Mutating a nanobody against a Flavobacteriaceae adhesin domain

The target is an adhesin domain-containing protein from Flavobacteriaceae, possibly a single domain of it, and the binder is a nanobody (VHH).

Target sequence: MARNAIFYFFLLVSTCCFAQKAVEKSVYAKGVTLIDIDAQNVYKVSIKTHASNNVLITTVMDGEYQNEFINTIKEDGTTLYIGVENRPLFDKPNDKLSAHKVVAVALEVLVPAYKQVRIVGDYTQVYVEGKYDNLQISTGNEMVYMKNTFGNLIQARTRNGNIVVENSKGSFEAISKYGKVYKEKFKKGNTKFELNSLNGNIYIN

Starting nanobody: QVQLQESGGGLVQAGGSLRLSCAASGSSSTPNYMGWYRQAPGKQREFVAISLGRSTIDAGSVKGRFTISRDNAKNTVYLQMNSLEPEDTAVYYCNVGVGLPDYWGQGTQVTVSA

Residues are numbered sequentially along each chain, without an antibody numbering scheme. All structures and outcomes here are computed predictions about the interface, not measurements.

The starting nanobody sits mainly on the target's strands. In CDR1, Y33 rests against target Y127 and Y145. In CDR2, L52 lies against target Y145 and V164, and I57 against Y203. Between them, G53, R54 and S55 make backbone hydrogen bonds to target E166, while R54 also forms a salt bridge with E184 and S55 bonds to N205. In CDR3, L100 touches target S46, and D102 pairs with K44.

Each mutant is made from, and compared with, the template, meaning the best design so far. Mutations always refer to the nanobody.

Problem: Y33 in CDR1 lays its ring against target Y127 and Y145. Would Y33R be predicted to help or hurt the interaction?

Solution: Hurt. The mutant has no reliable modelled placement on the target. A flexible, charged arginine is probably a poor substitute for a ring among aromatic neighbours. The template stays.

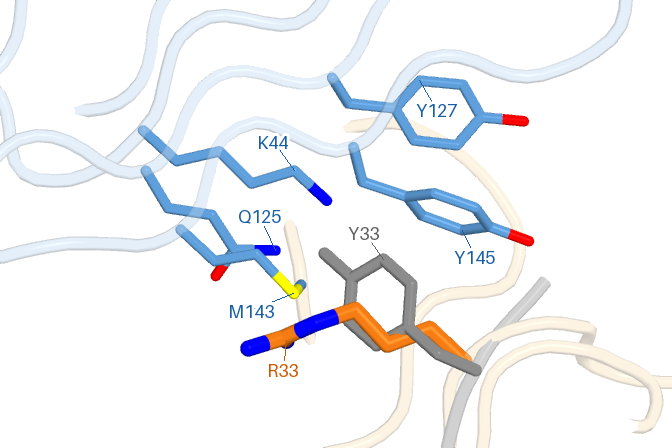
Y33R laid onto the earlier design's pose near target Y127 and Y145, with the old side chain gray, the new one orange and target residues blue. These views use one predicted model apiece and draw its polar contacts as dashes; the description keeps to bonds found in a majority of the models.

Problem: Y33 contacts the target's two tyrosines, while R54 in CDR2 engages target E166 and E184. How does Y33F+R54N look for predicted binding?

Solution: Poor; predicted binding deteriorates, and no clear pose emerges. One mutation removes a hydroxyl and the other a positive charge, but this mutant cannot apportion the blame.

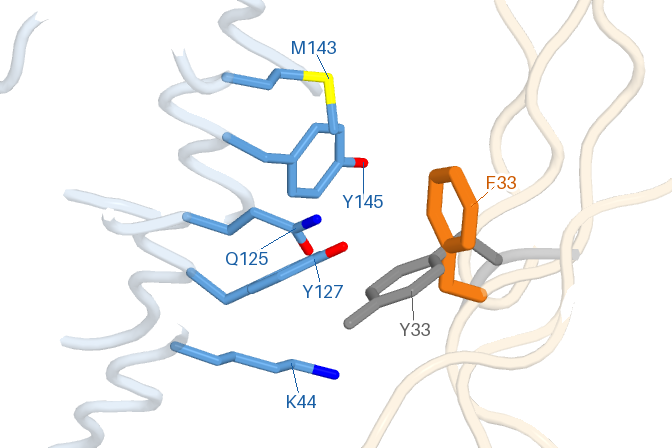
Y33F with target K44, Q125, Y127, M143 and Y145.

Problem: R54 bonds to target E166 through its backbone and to E184 through its charge. Is R54N alone predicted to bind worse than the template?

Solution: Yes, worse, again with an uncertain pose. Asparagine is short and neutral, so losing the salt bridge is a likely cause. Since this mutation hurts unaided, the double mutant says little about Y33F.

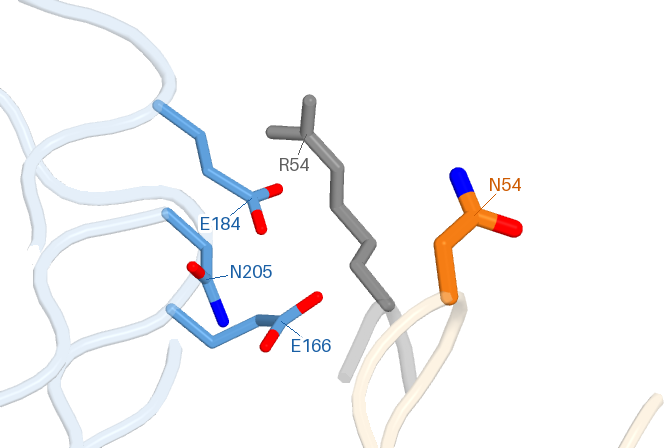
R54N with target E166, E184 and N205.

Problem: D102 in CDR3 forms a salt bridge with target K44. How would you characterise the predicted outcome of D102G?

Solution: Impaired binding in the prediction, with no dependable pose. Glycine offers the lysine no polar side chain and may also loosen the loop. The starting design remains the template.

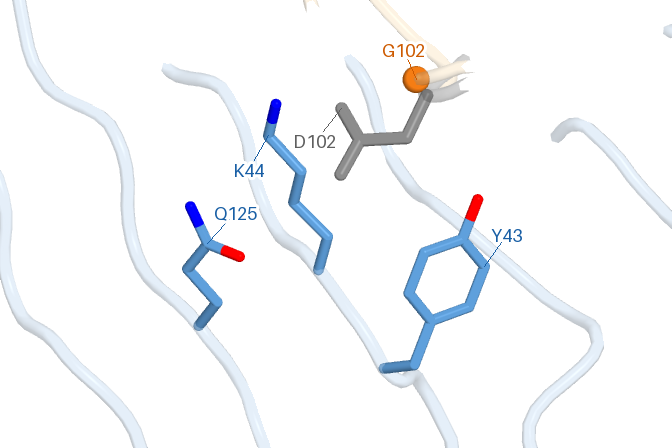
D102G laid onto the earlier design's pose, with target Y43, K44 and Q125.

Problem: P101 in CDR3 makes no consistent contact with the target. Does P101S reduce the predicted affinity?

Solution: No, predicted affinity increases greatly. S101 itself only grazes target E108, but the nanobody shifts its pose. L100 gains a backbone hydrogen bond to target S46 and contact with I47, and D102 gains a hydrogen bond to Y43. Proline restricts the backbone, so removing it probably lets the neighbouring residues settle against the target. P101S enters the template.

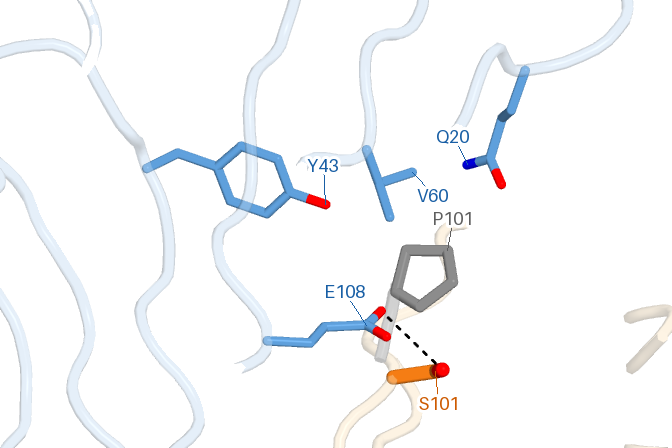
P101S with target Q20, Y43, V60 and E108.

Problem: N32 in CDR1 now touches and hydrogen-bonds to target Y127. D102 lies against target Y43 and K44, with a hydrogen bond to the first and a salt bridge to the second. Would N32D+D102S be expected to help or hurt?

Solution: Help. D32 forms a salt bridge with target K147, while S102 only brushes Q20, K44 and E108. Nanobody Y33 gains contact with target Y127 and N95 bonds to K44, although L100 loses its backbone bond to S46. The new charge pair may contribute, as may removing an acid near target E108, but neither mutation is tested alone. Both are carried forward.

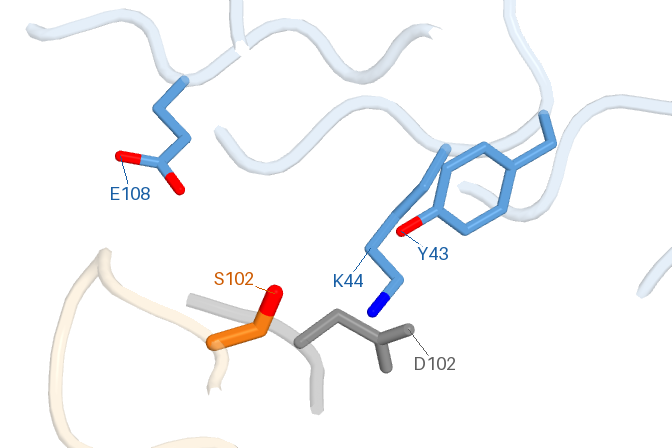
D102S with target Y43, K44 and E108.

Problem: G53 in CDR2 makes backbone hydrogen bonds to target Y145 and E166, and S102 lightly contacts target Q20, K44 and E108. How does G53E+S102E look for predicted binding?

Solution: Very poor; predicted binding deteriorates sharply, and the pose is unresolved. Each mutation puts a larger, negative side chain near a target glutamate, so either could be responsible.

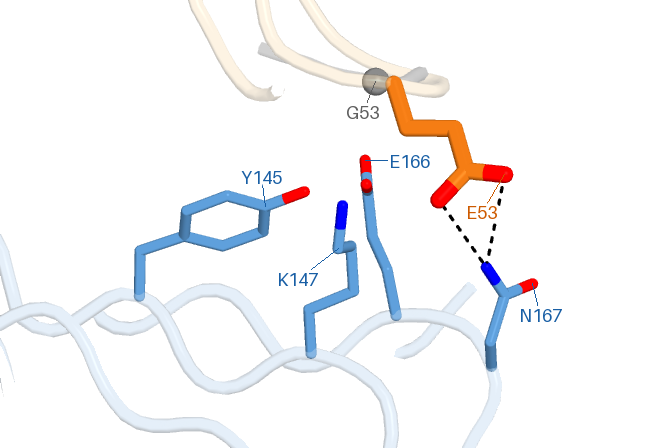
G53E with target Y145, K147, E166 and N167.

Problem: G53 meets target Y145 and E166 using only its backbone. Is G53E alone predicted to bind worse than the template?

Solution: Yes, far worse. E53 reaches target K147, forming a salt bridge, and hydrogen-bonds to N167. However, it sits close to the like charge of E166, and glycine's backbone bonds are gone. A side chain here probably disrupts the close backbone fit, with repulsion adding to the cost. A new salt bridge does not guarantee a better design.

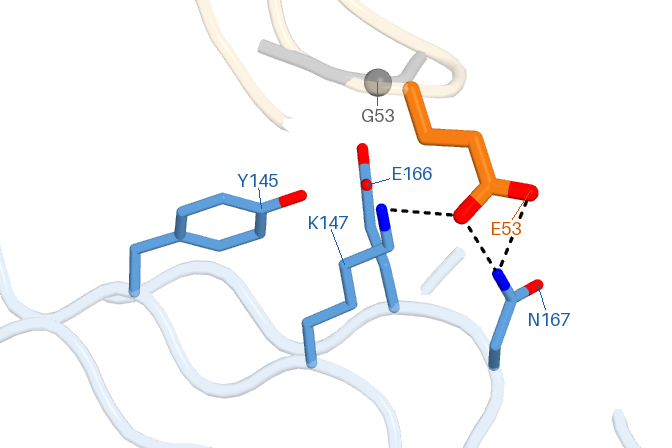
G53E as a single mutation, with target Y145, K147, E166 and N167.

Problem: S102 sits just within reach of target Q20, K44 and E108. How would you characterise the predicted outcome of S102E alone?

Solution: Severely impaired binding in the model, which finds no convincing pose. Glutamate could in principle pair with K44, as aspartate did, but the longer side chain may crowd the site or approach E108. Each half of the double mutant is therefore harmful by itself.

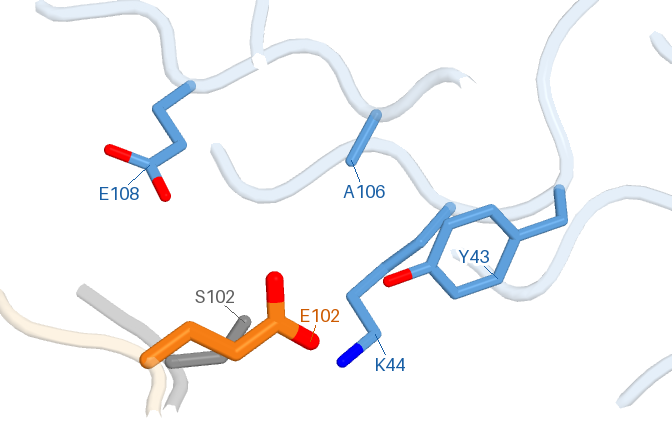
S102E laid onto the earlier design's pose, with target Y43, K44, A106 and E108.

Problem: L100 in CDR3 nestles among target S46, I47, K48, E108 and L110. Does L100P reduce the predicted affinity?

Solution: Yes, predicted affinity falls steeply, and the placement becomes uncertain. Proline lacks leucine's reach and constrains the backbone, so it probably cannot fill this patch across the target's strands.

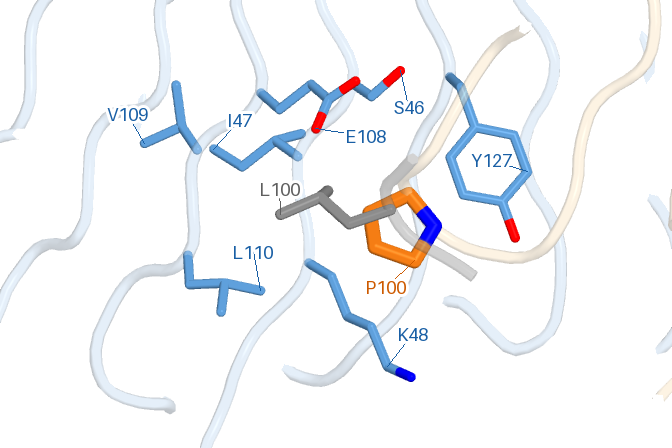
L100P with target S46, I47, K48, E108 and L110.

Problem: R54 lies along target E166, bonds to it through the backbone and forms a salt bridge with E184. Would R54T be predicted to help or hurt?

Solution: Hurt, and by a lot. T54 still makes a hydrogen bond to target E166, but the salt bridge disappears and G53 loses its backbone bond to Y145. Together with R54N, this suggests that polarity is not enough, and that these acidic neighbours favor a long, positive side chain.

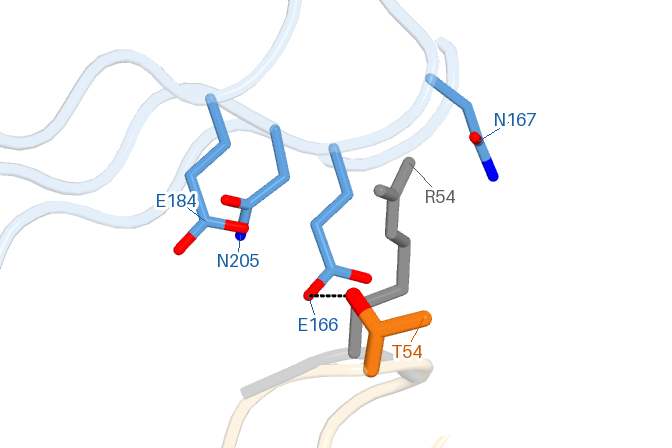
R54T with target E166, N167, E184 and N205.

Problem: In CDR2, I50 touches target M143, and I57 rests on target V164 and Y203. How does I50M+I57Q look for predicted binding?

Solution: Very poor; predicted binding is much weaker. M50 only skims target Y127, while Q57 moves against M143 and N162, hydrogen-bonding to the latter. Nanobody Y37, F47 and S102 gain contacts with target Y43, Q125 and E108, respectively. But L52 loses target V164, and G53 loses its backbone bonds to Y145 and E166. The pair seems to unseat CDR2, though the share of each mutation is unknown.

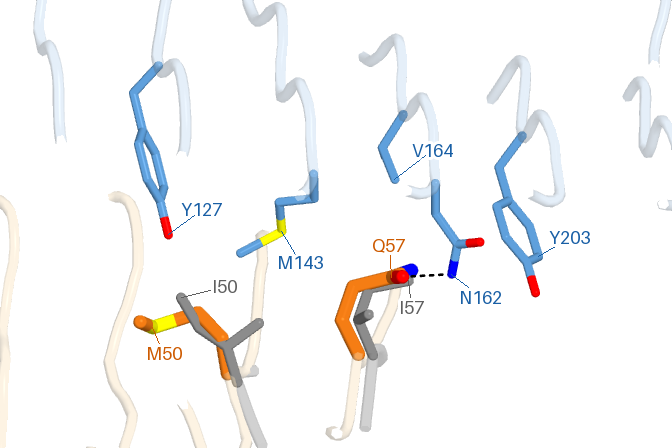
I50M+I57Q with target Y127, M143, N162, V164 and Y203.

Problem: L100 occupies the patch formed by target S46, I47, K48, E108 and L110. Is L100Y predicted to bind worse than the template?

Solution: Yes, far worse, with no trustworthy pose. Tyrosine's broad, rigid ring may be too bulky. As proline also fares badly, the patch appears to suit leucine's particular size and shape.

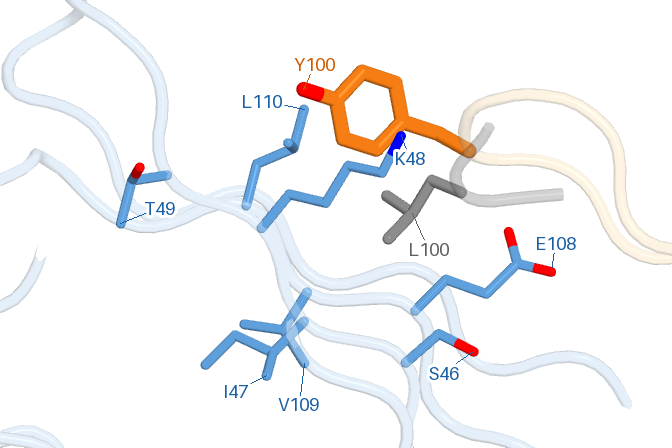
L100Y laid onto the earlier design's pose, with target S46, I47, K48, E108 and L110.

Problem: S55 in CDR2 hydrogen-bonds to target E166 and N205, and its backbone also bonds to E166. How would you characterise the predicted outcome of S55P?

Solution: Greatly impaired binding in the prediction, and the pose is left in doubt. Proline has neither a hydroxyl nor a backbone NH, so it likely removes both ways of donating a hydrogen bond here.

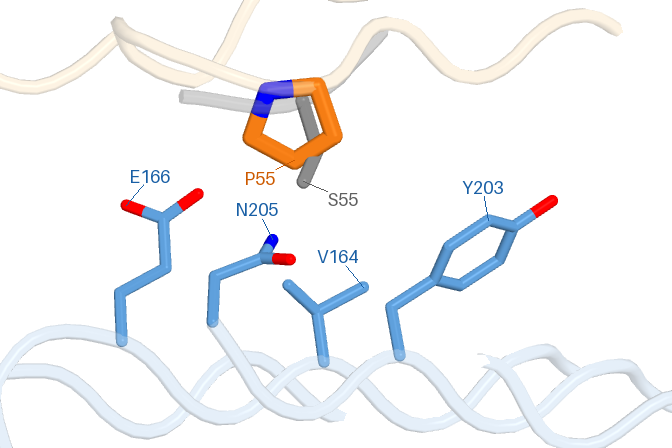
S55P laid onto the earlier design's pose, with target V164, E166, Y203 and N205.

Problem: S101 in CDR3 makes only glancing contact with target E108. Does S101R reduce the predicted affinity?

Solution: No, predicted affinity increases. R101 lies against target E108 and forms a salt bridge with it, although nanobody N95 loses its hydrogen bond to K44. Arginine's length and charge seem to make good use of an acid that serine hardly reaches. S101R joins the template.

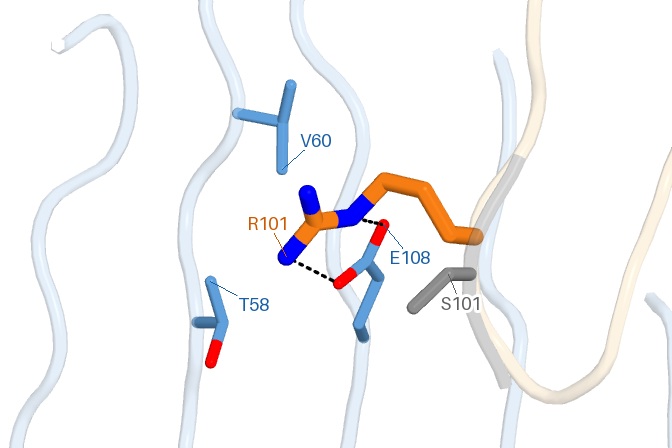
S101R with target T58, V60 and E108.

Problem: R101 now has both close contact and a salt bridge with target E108. Would R101Q be expected to help or hurt?

Solution: Hurt. Q101 scarcely meets target E108. The bond from nanobody N95 to target K44 returns, and Y37 and I57 gain contacts with target V103 and M143, but these do not make up the difference. Glutamine is fairly long but neutral, which suggests that arginine's charge matters. R101 stays.

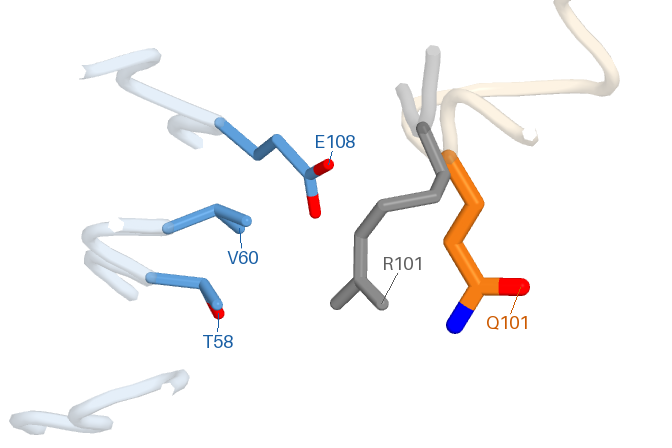
R101Q with target T58, V60 and E108.

Problem: G53 holds its backbone within hydrogen-bonding distance of target Y145 and E166. How does G53V look for predicted binding?

Solution: Very poor; predicted binding drops markedly, and no firm pose is found. Valine is uncharged, so repulsion cannot be the whole story at this position. Both valine and glutamate probably demand too much room or disfavor a backbone shape that glycine allows.

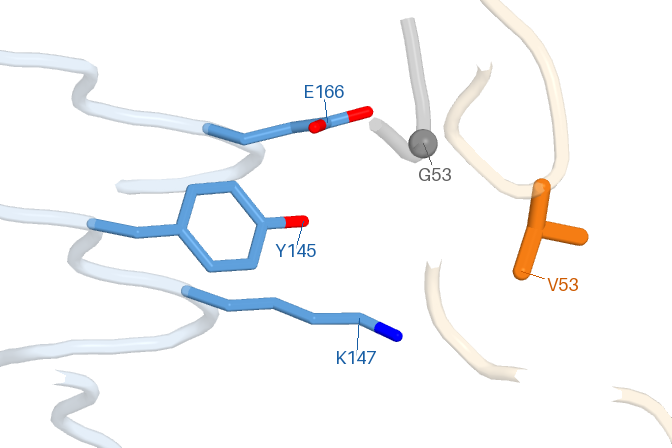
G53V with target Y145, K147 and E166.

The best design overall is the template carrying N32D+P101R+D102S, with position 101 reached by way of serine. Its predicted binding is far better than that of the start, although confidence in the modelled interface is only moderate.

Final nanobody: QVQLQESGGGLVQAGGSLRLSCAASGSSSTPDYMGWYRQAPGKQREFVAISLGRSTIDAGSVKGRFTISRDNAKNTVYLQMNSLEPEDTAVYYCNVGVGLRSYWGQGTQVTVSA

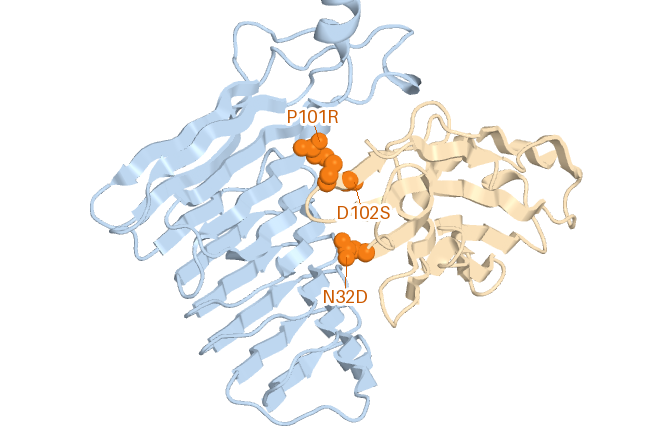
The final complex, with the target pale blue, the nanobody pale orange and the side chains that differ from the start shown as orange spheres.

The predictions favor a binder that holds two regions of this target. Around target E166, they favor a close CDR2 backbone fit, with glycine at 53, a long positive arginine at 54 to reach E184, and serine at 55 to bond with E166 and N205. Beside these, hydrophobic L52 and I57 cover target M143, Y145, V164 and Y203. In the other region, they favor leucine at 100 among target S46, I47, K48, E108 and L110, and arginine at 101 against E108.

Between the regions, nanobody Y33 contacts target Y127 and bonds to K44, while framework Y37 and W104 bond to target Q125 and Y43. An acid at 32 facing target K147 and a small polar serine at 102 bonding to K44 are favored as a pair, although D32 also lies near the like-charged target E129.

The predictions argue against proline at 55, 100 or 101, added bulk at 53 or 100, and neutral replacements for either arginine. They also disfavor arginine at 33, glycine or glutamate at 102, and I50M+I57Q. Above all, they favor keeping CDR2's backbone bonds, since contacts gained elsewhere do not repay their loss in these mutants.